# Designing an antibody Fv against a SiaC family protein

An arginine on a target helix stands at the center of this site, within reach of both antibody chains. To one side of it lies a run of acidic residues, and nearby are a hydrophobic patch and two loop tyrosines. The target is a SiaC family regulatory phosphoprotein domain-containing protein from Burkholderiaceae, possibly just one domain of it.

Target sequence: MPTTLSFSDTALPALELAAQQATPSVKLDPTAGRVTLRGESYPENSPEFYRPIIDWVRHYLARQTSPLHIELELSYVNTGSIKCLMDLFDECEAAHQRGQAVSVAWRHHADNPRVREAAEEFRDELSLPFEISADAD

Starting Fv: VH: DVKLVESGGGLVKPGGSLKLSCAASGFTFSSYHMSWVRQTPEKRLEWVAIIYYRDDSTYYSDSVKGRFTISRDNAKNTLYLQMSSLKSEDTAMYYCTRELIIDLVTTGIDYWGQGTSVTVSS VL: DIQMTQSPASLSASVGETVTITCRASGNVKFALAWYQQKQGKSPQLLVYNANNLADGVPSRFSGSGSGTQYSLKINSLQPEDFGSYYCQHTVTYPLTFGGGTKLEIK

All structures and binding outcomes here are computer predictions, with nothing measured at the bench. Numbering is sequential along each chain. Binder residues carry the label VH or VL, and unlabeled residues belong to the target. Each trial modifies the baseline, the best design so far, and is compared with it.

## Trial 1: VH valine 105 to leucine

This substitution is predicted to improve binding greatly. VH Val105, in CDR-H3, rests against Thr79 and Ile82. Leucine keeps both contacts and reaches Asn78 too, so its extra carbon probably fills space that valine leaves empty. This design becomes the baseline.

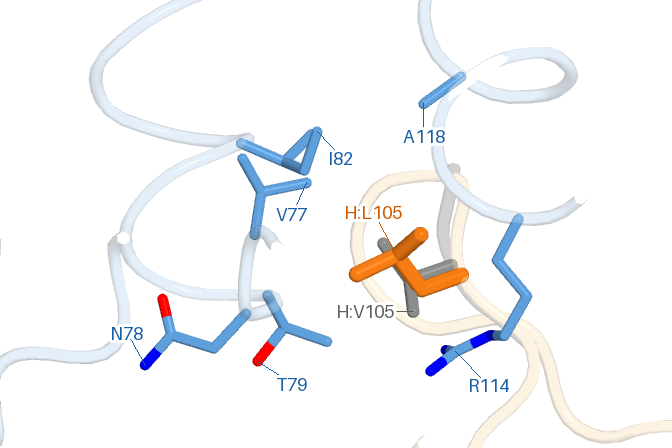
VH valine 105 to leucine near Asn78, Thr79 and Ile82, with the old side chain gray, the new one orange and target residues blue. In every panel, a dashed line is a polar contact in that particular model; the text counts only contacts that most of the models share.

## Trial 2: VL tyrosine 94 to lysine

The lysine variant is expected to be a much weaker binder. VL Tyr94, in CDR-L3, lies against Pro113 and the central arginine, Arg114. Lysine only grazes Pro113, and the backbone hydrogen bond between VL Val92 and Arg114 disappears. A positive charge is probably unwelcome beside this arginine. The baseline stands.

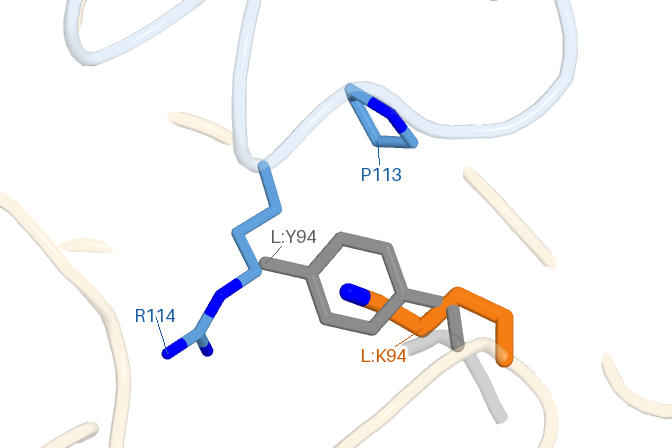
VL tyrosine 94 to lysine, with Pro113 and Arg114.

## Trial 3: VL alanine 32 to valine

By the score, valine is far inferior, and it is dropped. VL Ala32, in CDR-L1, just brushes Tyr76, whereas valine makes fuller contact. However, VL Asn50 loses its hydrogen bond to Thr79, and VL Val92 and VL Tyr94 lose their hold on Arg114. The added bulk seems to displace neighboring contacts.

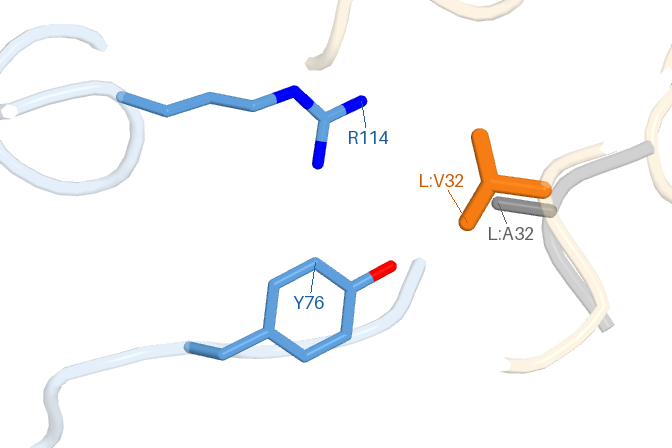
VL alanine 32 to valine, with Tyr76 and Arg114.

## Trial 4: VH threonine 106 to tryptophan; VL asparagine 50 to methionine, threonine 91 to leucine and valine 92 to leucine

Together these are predicted to impair binding severely. In the baseline, VH Thr106, VL Thr91 and VL Val92 make backbone hydrogen bonds with Arg114, while VL Asn50 bonds to Thr79. The variant has no reliable modeled placement, so its contacts cannot be read. Crowding around Arg114 is plausible, but no single substitution can be blamed. None is kept.

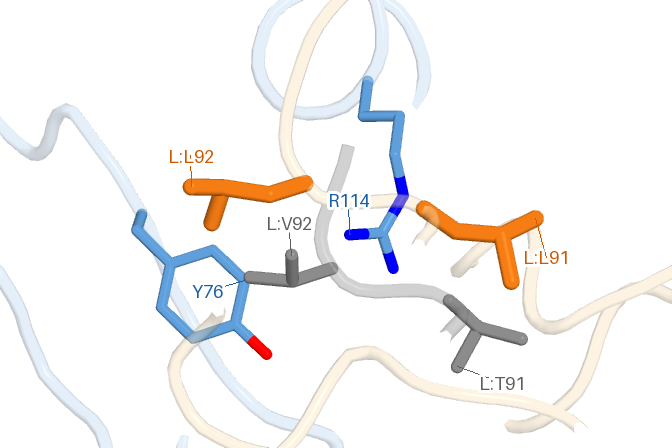
VL valine 92 to leucine and threonine 91 to leucine, with Tyr76 and Arg114.

## Trial 5: VH tyrosine 53 to lysine, aspartate 103 to leucine and threonine 107 to valine; VL valine 92 to proline

Predicted binding is essentially unchanged. VH Lys53, in CDR-H2, replaces a hydrogen bond to Glu121 with a salt bridge. VH Leu103 extends the aspartate's contacts with Thr79 and Ile82 to Lys83 and Met86, while VH Val107, like the threonine, only skims Thr79.

VL Pro92 still meets Tyr76 but lacks the backbone bond to Arg114, and VL Tyr94 also leaves that arginine. Gains and losses may cancel. The baseline stays.

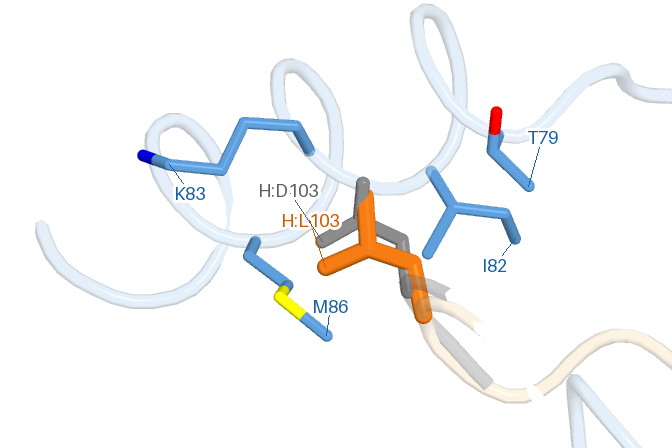
VH aspartate 103 to leucine, with Thr79, Ile82, Lys83 and Met86.

## Trial 6: VH leucine 104 to proline

A far weaker binder is expected from this substitution. VH Leu104 nestles among Ile82, Met86, Glu121 and Phe122, spanning two helical segments. With proline, no dependable pose emerges. Its short ring probably cannot fill that space and may distort CDR-H3. Leucine remains.

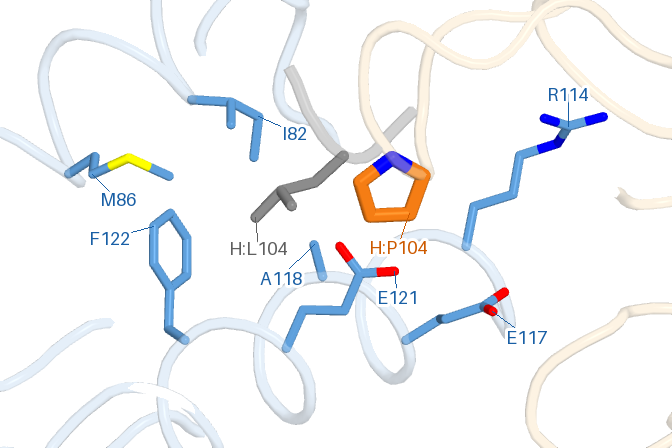
VH leucine 104 to proline, with Ile82, Met86, Glu121 and Phe122.

## Trial 7: VH tyrosine 53 to lysine, aspartate 103 to leucine and threonine 107 to valine; VL tyrosine 94 to leucine

This combination is superior by the score and becomes the baseline. VH Lys53 again pairs with Glu121, VH Leu103 adds Met86 to its contacts with Thr79 and Ile82, and VH Val107 stays marginal. VH Ser57 gains a hydrogen bond to Arg116. VL Leu94 retains Pro113 but gives up Arg114, and VL Val92 loses its backbone bond there.

The VH substitutions match trial 5, so the difference between the two lies at VL positions 92 and 94. Trial 2 loses the same Arg114 contacts, which supports the inference that lysine's charge is the trouble there.

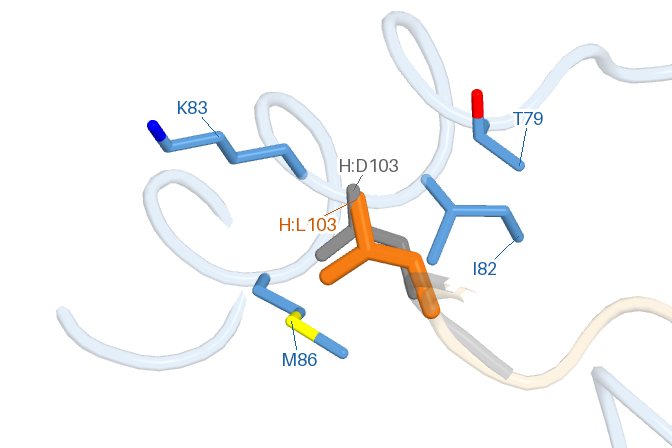
VH aspartate 103 to leucine, with Thr79, Ile82 and Met86.

## Trial 8: VH tyrosine 52 to phenylalanine, isoleucine 102 to asparagine and leucine 103 to phenylalanine; VL asparagine 50 to histidine

The set is predicted to impair binding sharply and is discarded. VH Phe52 adds Arg114 to its contacts with Pro113 and Glu117, VH Asn102 still meets Thr79, and VH Thr106 gains a hydrogen bond to Arg114. But VH Phe103 trades Ile82 and Met86 for Lys83, and VL His50 touches Thr79 without the former hydrogen bond.

VH Leu104 also loses Ala118, VH Leu105 loses Arg114, and VL Phe31 loses Tyr42. CDR-H3 may be seated less well, though no one substitution is isolated.

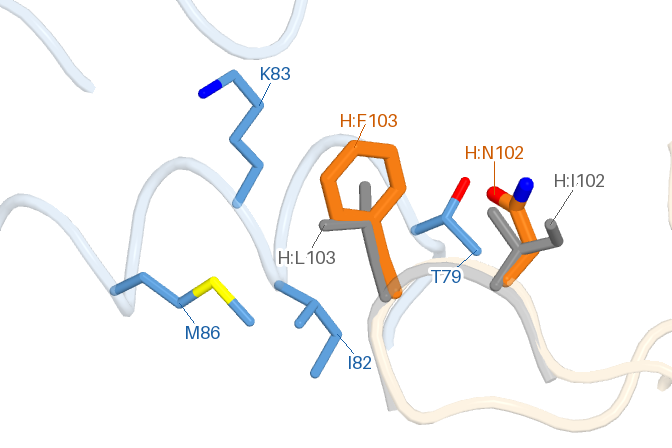
VH leucine 103 to phenylalanine and isoleucine 102 to asparagine, with Thr79, Ile82, Lys83 and Met86.

## Trial 9: VH histidine 33 to arginine, tyrosine 52 to asparagine and leucine 103 to threonine; VL phenylalanine 31 to valine

The result is far inferior by the score. VH Arg33, in CDR-H1, forms a salt bridge with Glu117 but sits near the like charge of Arg114. VH Asn52 loses Pro113 and scarcely reaches Glu117. VH Thr103 bonds to the Thr79 backbone but gives up Met86, and VL Val31 leaves Tyr42 and Glu44.

Elsewhere, new polar contacts form with Glu117 and Arg114, while VH Arg54 loses salt bridges to Glu117 and Glu120. The gains apparently fail to offset the losses, and the baseline holds.

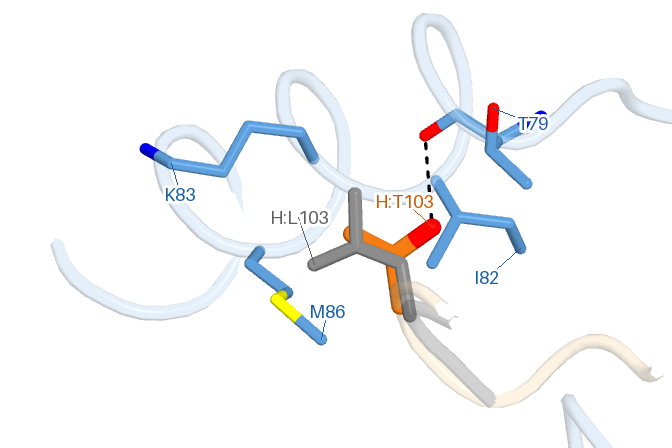
VH leucine 103 to threonine, with Thr79, Ile82 and Met86.

## Trial 10: VL lysine 30 to leucine

Leucine here is expected to make a much weaker binder. VL Lys30, in CDR-L1, lays its hydrocarbon stem against Tyr42 and Tyr76 and pairs its charged tip with Glu40. Leucine preserves both tyrosine contacts, so the lost salt bridge is the likely cost. Lysine is retained.

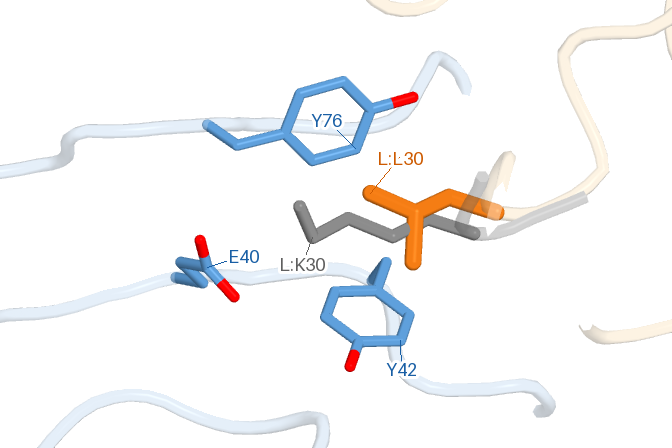
VL lysine 30 to leucine, with Glu40, Tyr42 and Tyr76.

## Trial 11: VH isoleucine 102 to valine and leucine 103 to isoleucine; VL lysine 30 to histidine and phenylalanine 31 to tyrosine

These substitutions are predicted to impair binding heavily. VH Val102 loosens its contact with Thr79, VH Ile103 adds Lys83, and VH Leu104 loses Ala118. VL Tyr31 keeps Tyr42 but not Glu44. VL His30 meets both target tyrosines without bridging to Glu40, which echoes trial 10 and may explain part of the decline. The baseline is unchanged.

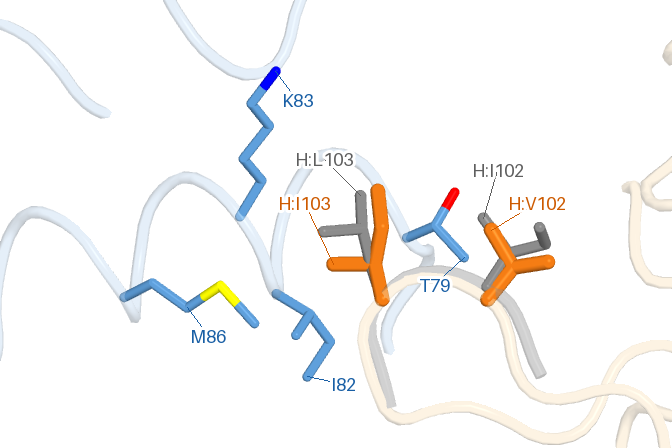
VH leucine 103 to isoleucine and isoleucine 102 to valine, with Thr79, Ile82, Lys83 and Met86.

## Trial 12: VH isoleucine 102 to valine

The two designs are about level by the score. Either side chain rests against Thr79, so isoleucine's extra carbon appears dispensable, and this substitution alone is unlikely to explain trial 11. The baseline keeps isoleucine.

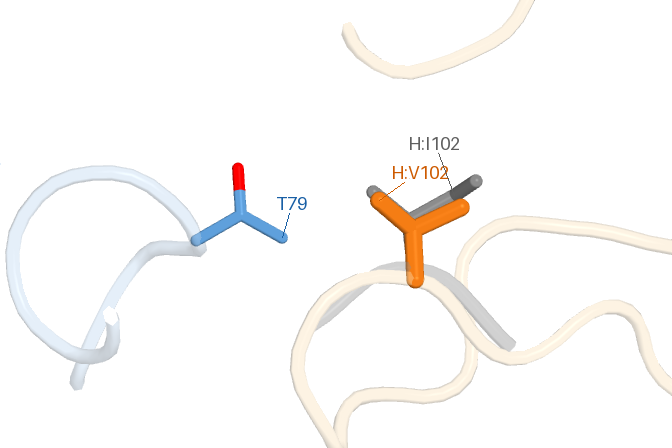
VH isoleucine 102 to valine, with Thr79.

## Trial 13: VH aspartate 55 to tyrosine and isoleucine 102 to valine; VL phenylalanine 31 to glycine and threonine 93 to glutamate

This variant is expected to be a stronger binder, and all four substitutions enter the baseline. VH Asp55, in CDR-H2, has no stable partner, whereas tyrosine lies against Glu120 and hydrogen-bonds to it. VH Leu103 gains Lys83, and VH Val102 only grazes Thr79.

VL Gly31 gives up Tyr42 and Glu44, and VL position 93 stays without a lasting contact. VH Thr106 and VL Thr91 lose their backbone bonds to Arg114. Replacing an acid near Glu120 with a hydrogen-bond donor plausibly helps, but that effect is not isolated.

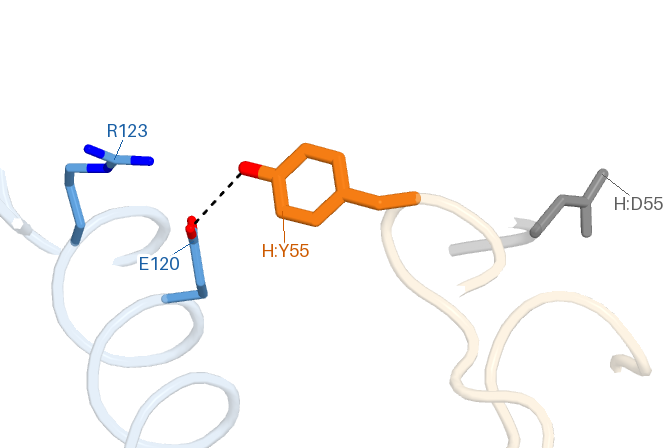
VH aspartate 55 to tyrosine, with Glu120 and Arg123 and the old binder laid onto the new pose.

## Trial 14: VH tyrosine 55 to glycine and serine 57 to aspartate; VL lysine 30 to methionine and valine 92 to leucine

By the score, this design is markedly inferior. VH Gly55 abandons Glu120. VH Asp57 turns a hydrogen bond to Arg116 into a salt bridge, but approaches the like charge of Glu117. VL Met30 touches Glu40 and both tyrosines, yet cannot form a salt bridge. VL Leu92 keeps Tyr76.

VH Val102 regains firmer contact with Thr79 and VH Thr106 its bond to Arg114, but poorer pairing with the glutamates probably outweighs both. Nothing carries forward.

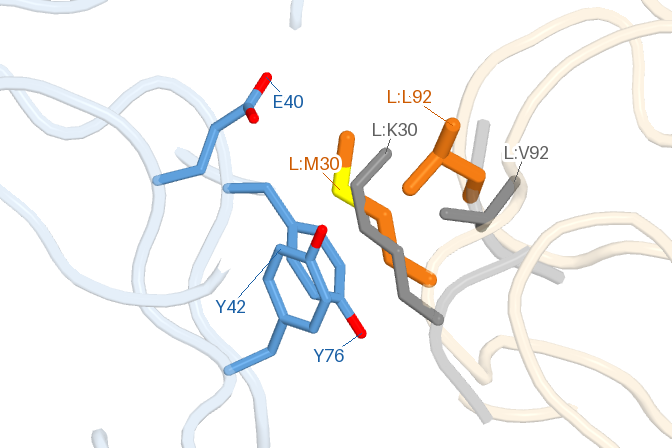
VL lysine 30 to methionine and valine 92 to leucine, with Glu40, Tyr42 and Tyr76.

## Trial 15: VH histidine 33 to aspartate, leucine 105 to isoleucine and valine 107 to leucine; VL lysine 30 to arginine

The group is predicted to impair binding greatly and is not adopted. VH Asp33 puts a negative charge beside Glu117. VH Ile105 keeps Thr79 and Ile82 but loses Val77, Asn78 and Arg114, leaving the same partners as the original valine. VH Leu103 loses Lys83, VH Leu104 loses Ala118, and VH Leu107 only brushes Thr79 and Arg114.

VL Arg30 preserves all of lysine's contacts, so repulsion and poorer CDR-H3 packing are the likelier causes.

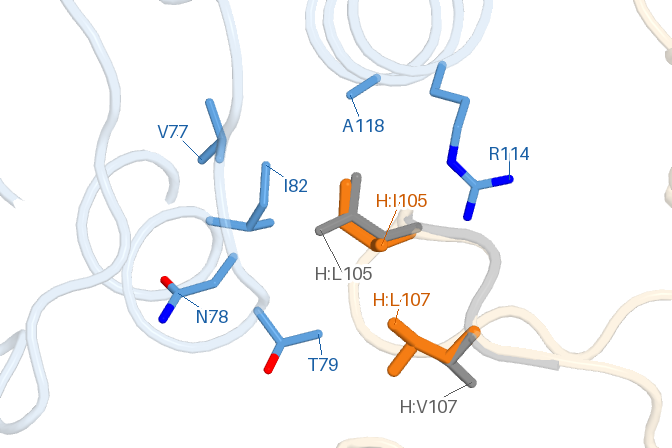
VH leucine 105 to isoleucine and valine 107 to leucine, with Val77, Asn78, Thr79, Ile82 and Arg114.

## The best design

The design from trial 13, which includes the substitutions of trials 1 and 7, is the best overall. It is expected to be a much stronger binder than the starting Fv, and its interface is predicted with confidence.

Final Fv: VH: DVKLVESGGGLVKPGGSLKLSCAASGFTFSSYHMSWVRQTPEKRLEWVAIIYKRYDSTYYSDSVKGRFTISRDNAKNTLYLQMSSLKSEDTAMYYCTRELIVLLLTVGIDYWGQGTSVTVSS VL: DIQMTQSPASLSASVGETVTITCRASGNVKGALAWYQQKQGKSPQLLVYNANNLADGVPSRFSGSGSGTQYSLKINSLQPEDFGSYYCQHTVELPLTFGGGTKLEIK

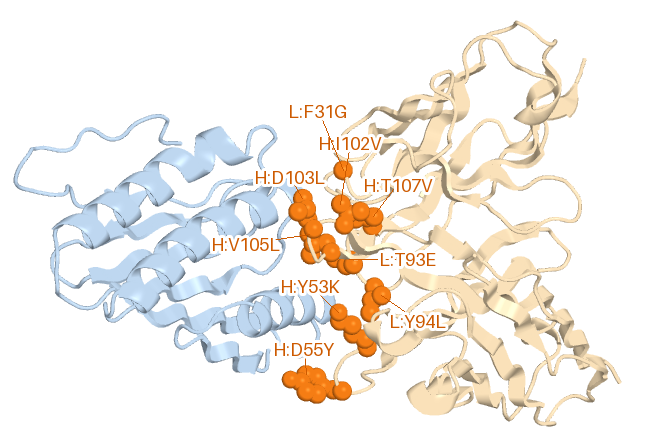
The final complex, with the target pale blue, the binder pale orange and side chains that differ from the start as orange spheres.

## What this target wants

The predictions favor three leucines at VH positions 103 to 105, covering Thr79, Ile82, Met86 and Phe122. Single substitutions support leucine over proline at VH 104 and over valine at VH 105, while support at VH 103 comes only from combinations.

They also favor positive charges and hydrogen-bond donors facing Glu117, Glu120, Glu121 and Asp124, as supplied by VH Lys53, VH Arg54 and VH Tyr55. At VL position 30, the preference is for a long, positive side chain that lies along Tyr42 and Tyr76 and pairs with Glu40.

The models argue against lysine at VL 94 and added bulk at VL 32. Less directly, they discourage acids beside Glu117 and crowding around Arg114. Although that arginine is central, the best design gives up the backbone hydrogen bonds to it and is still predicted to bind better.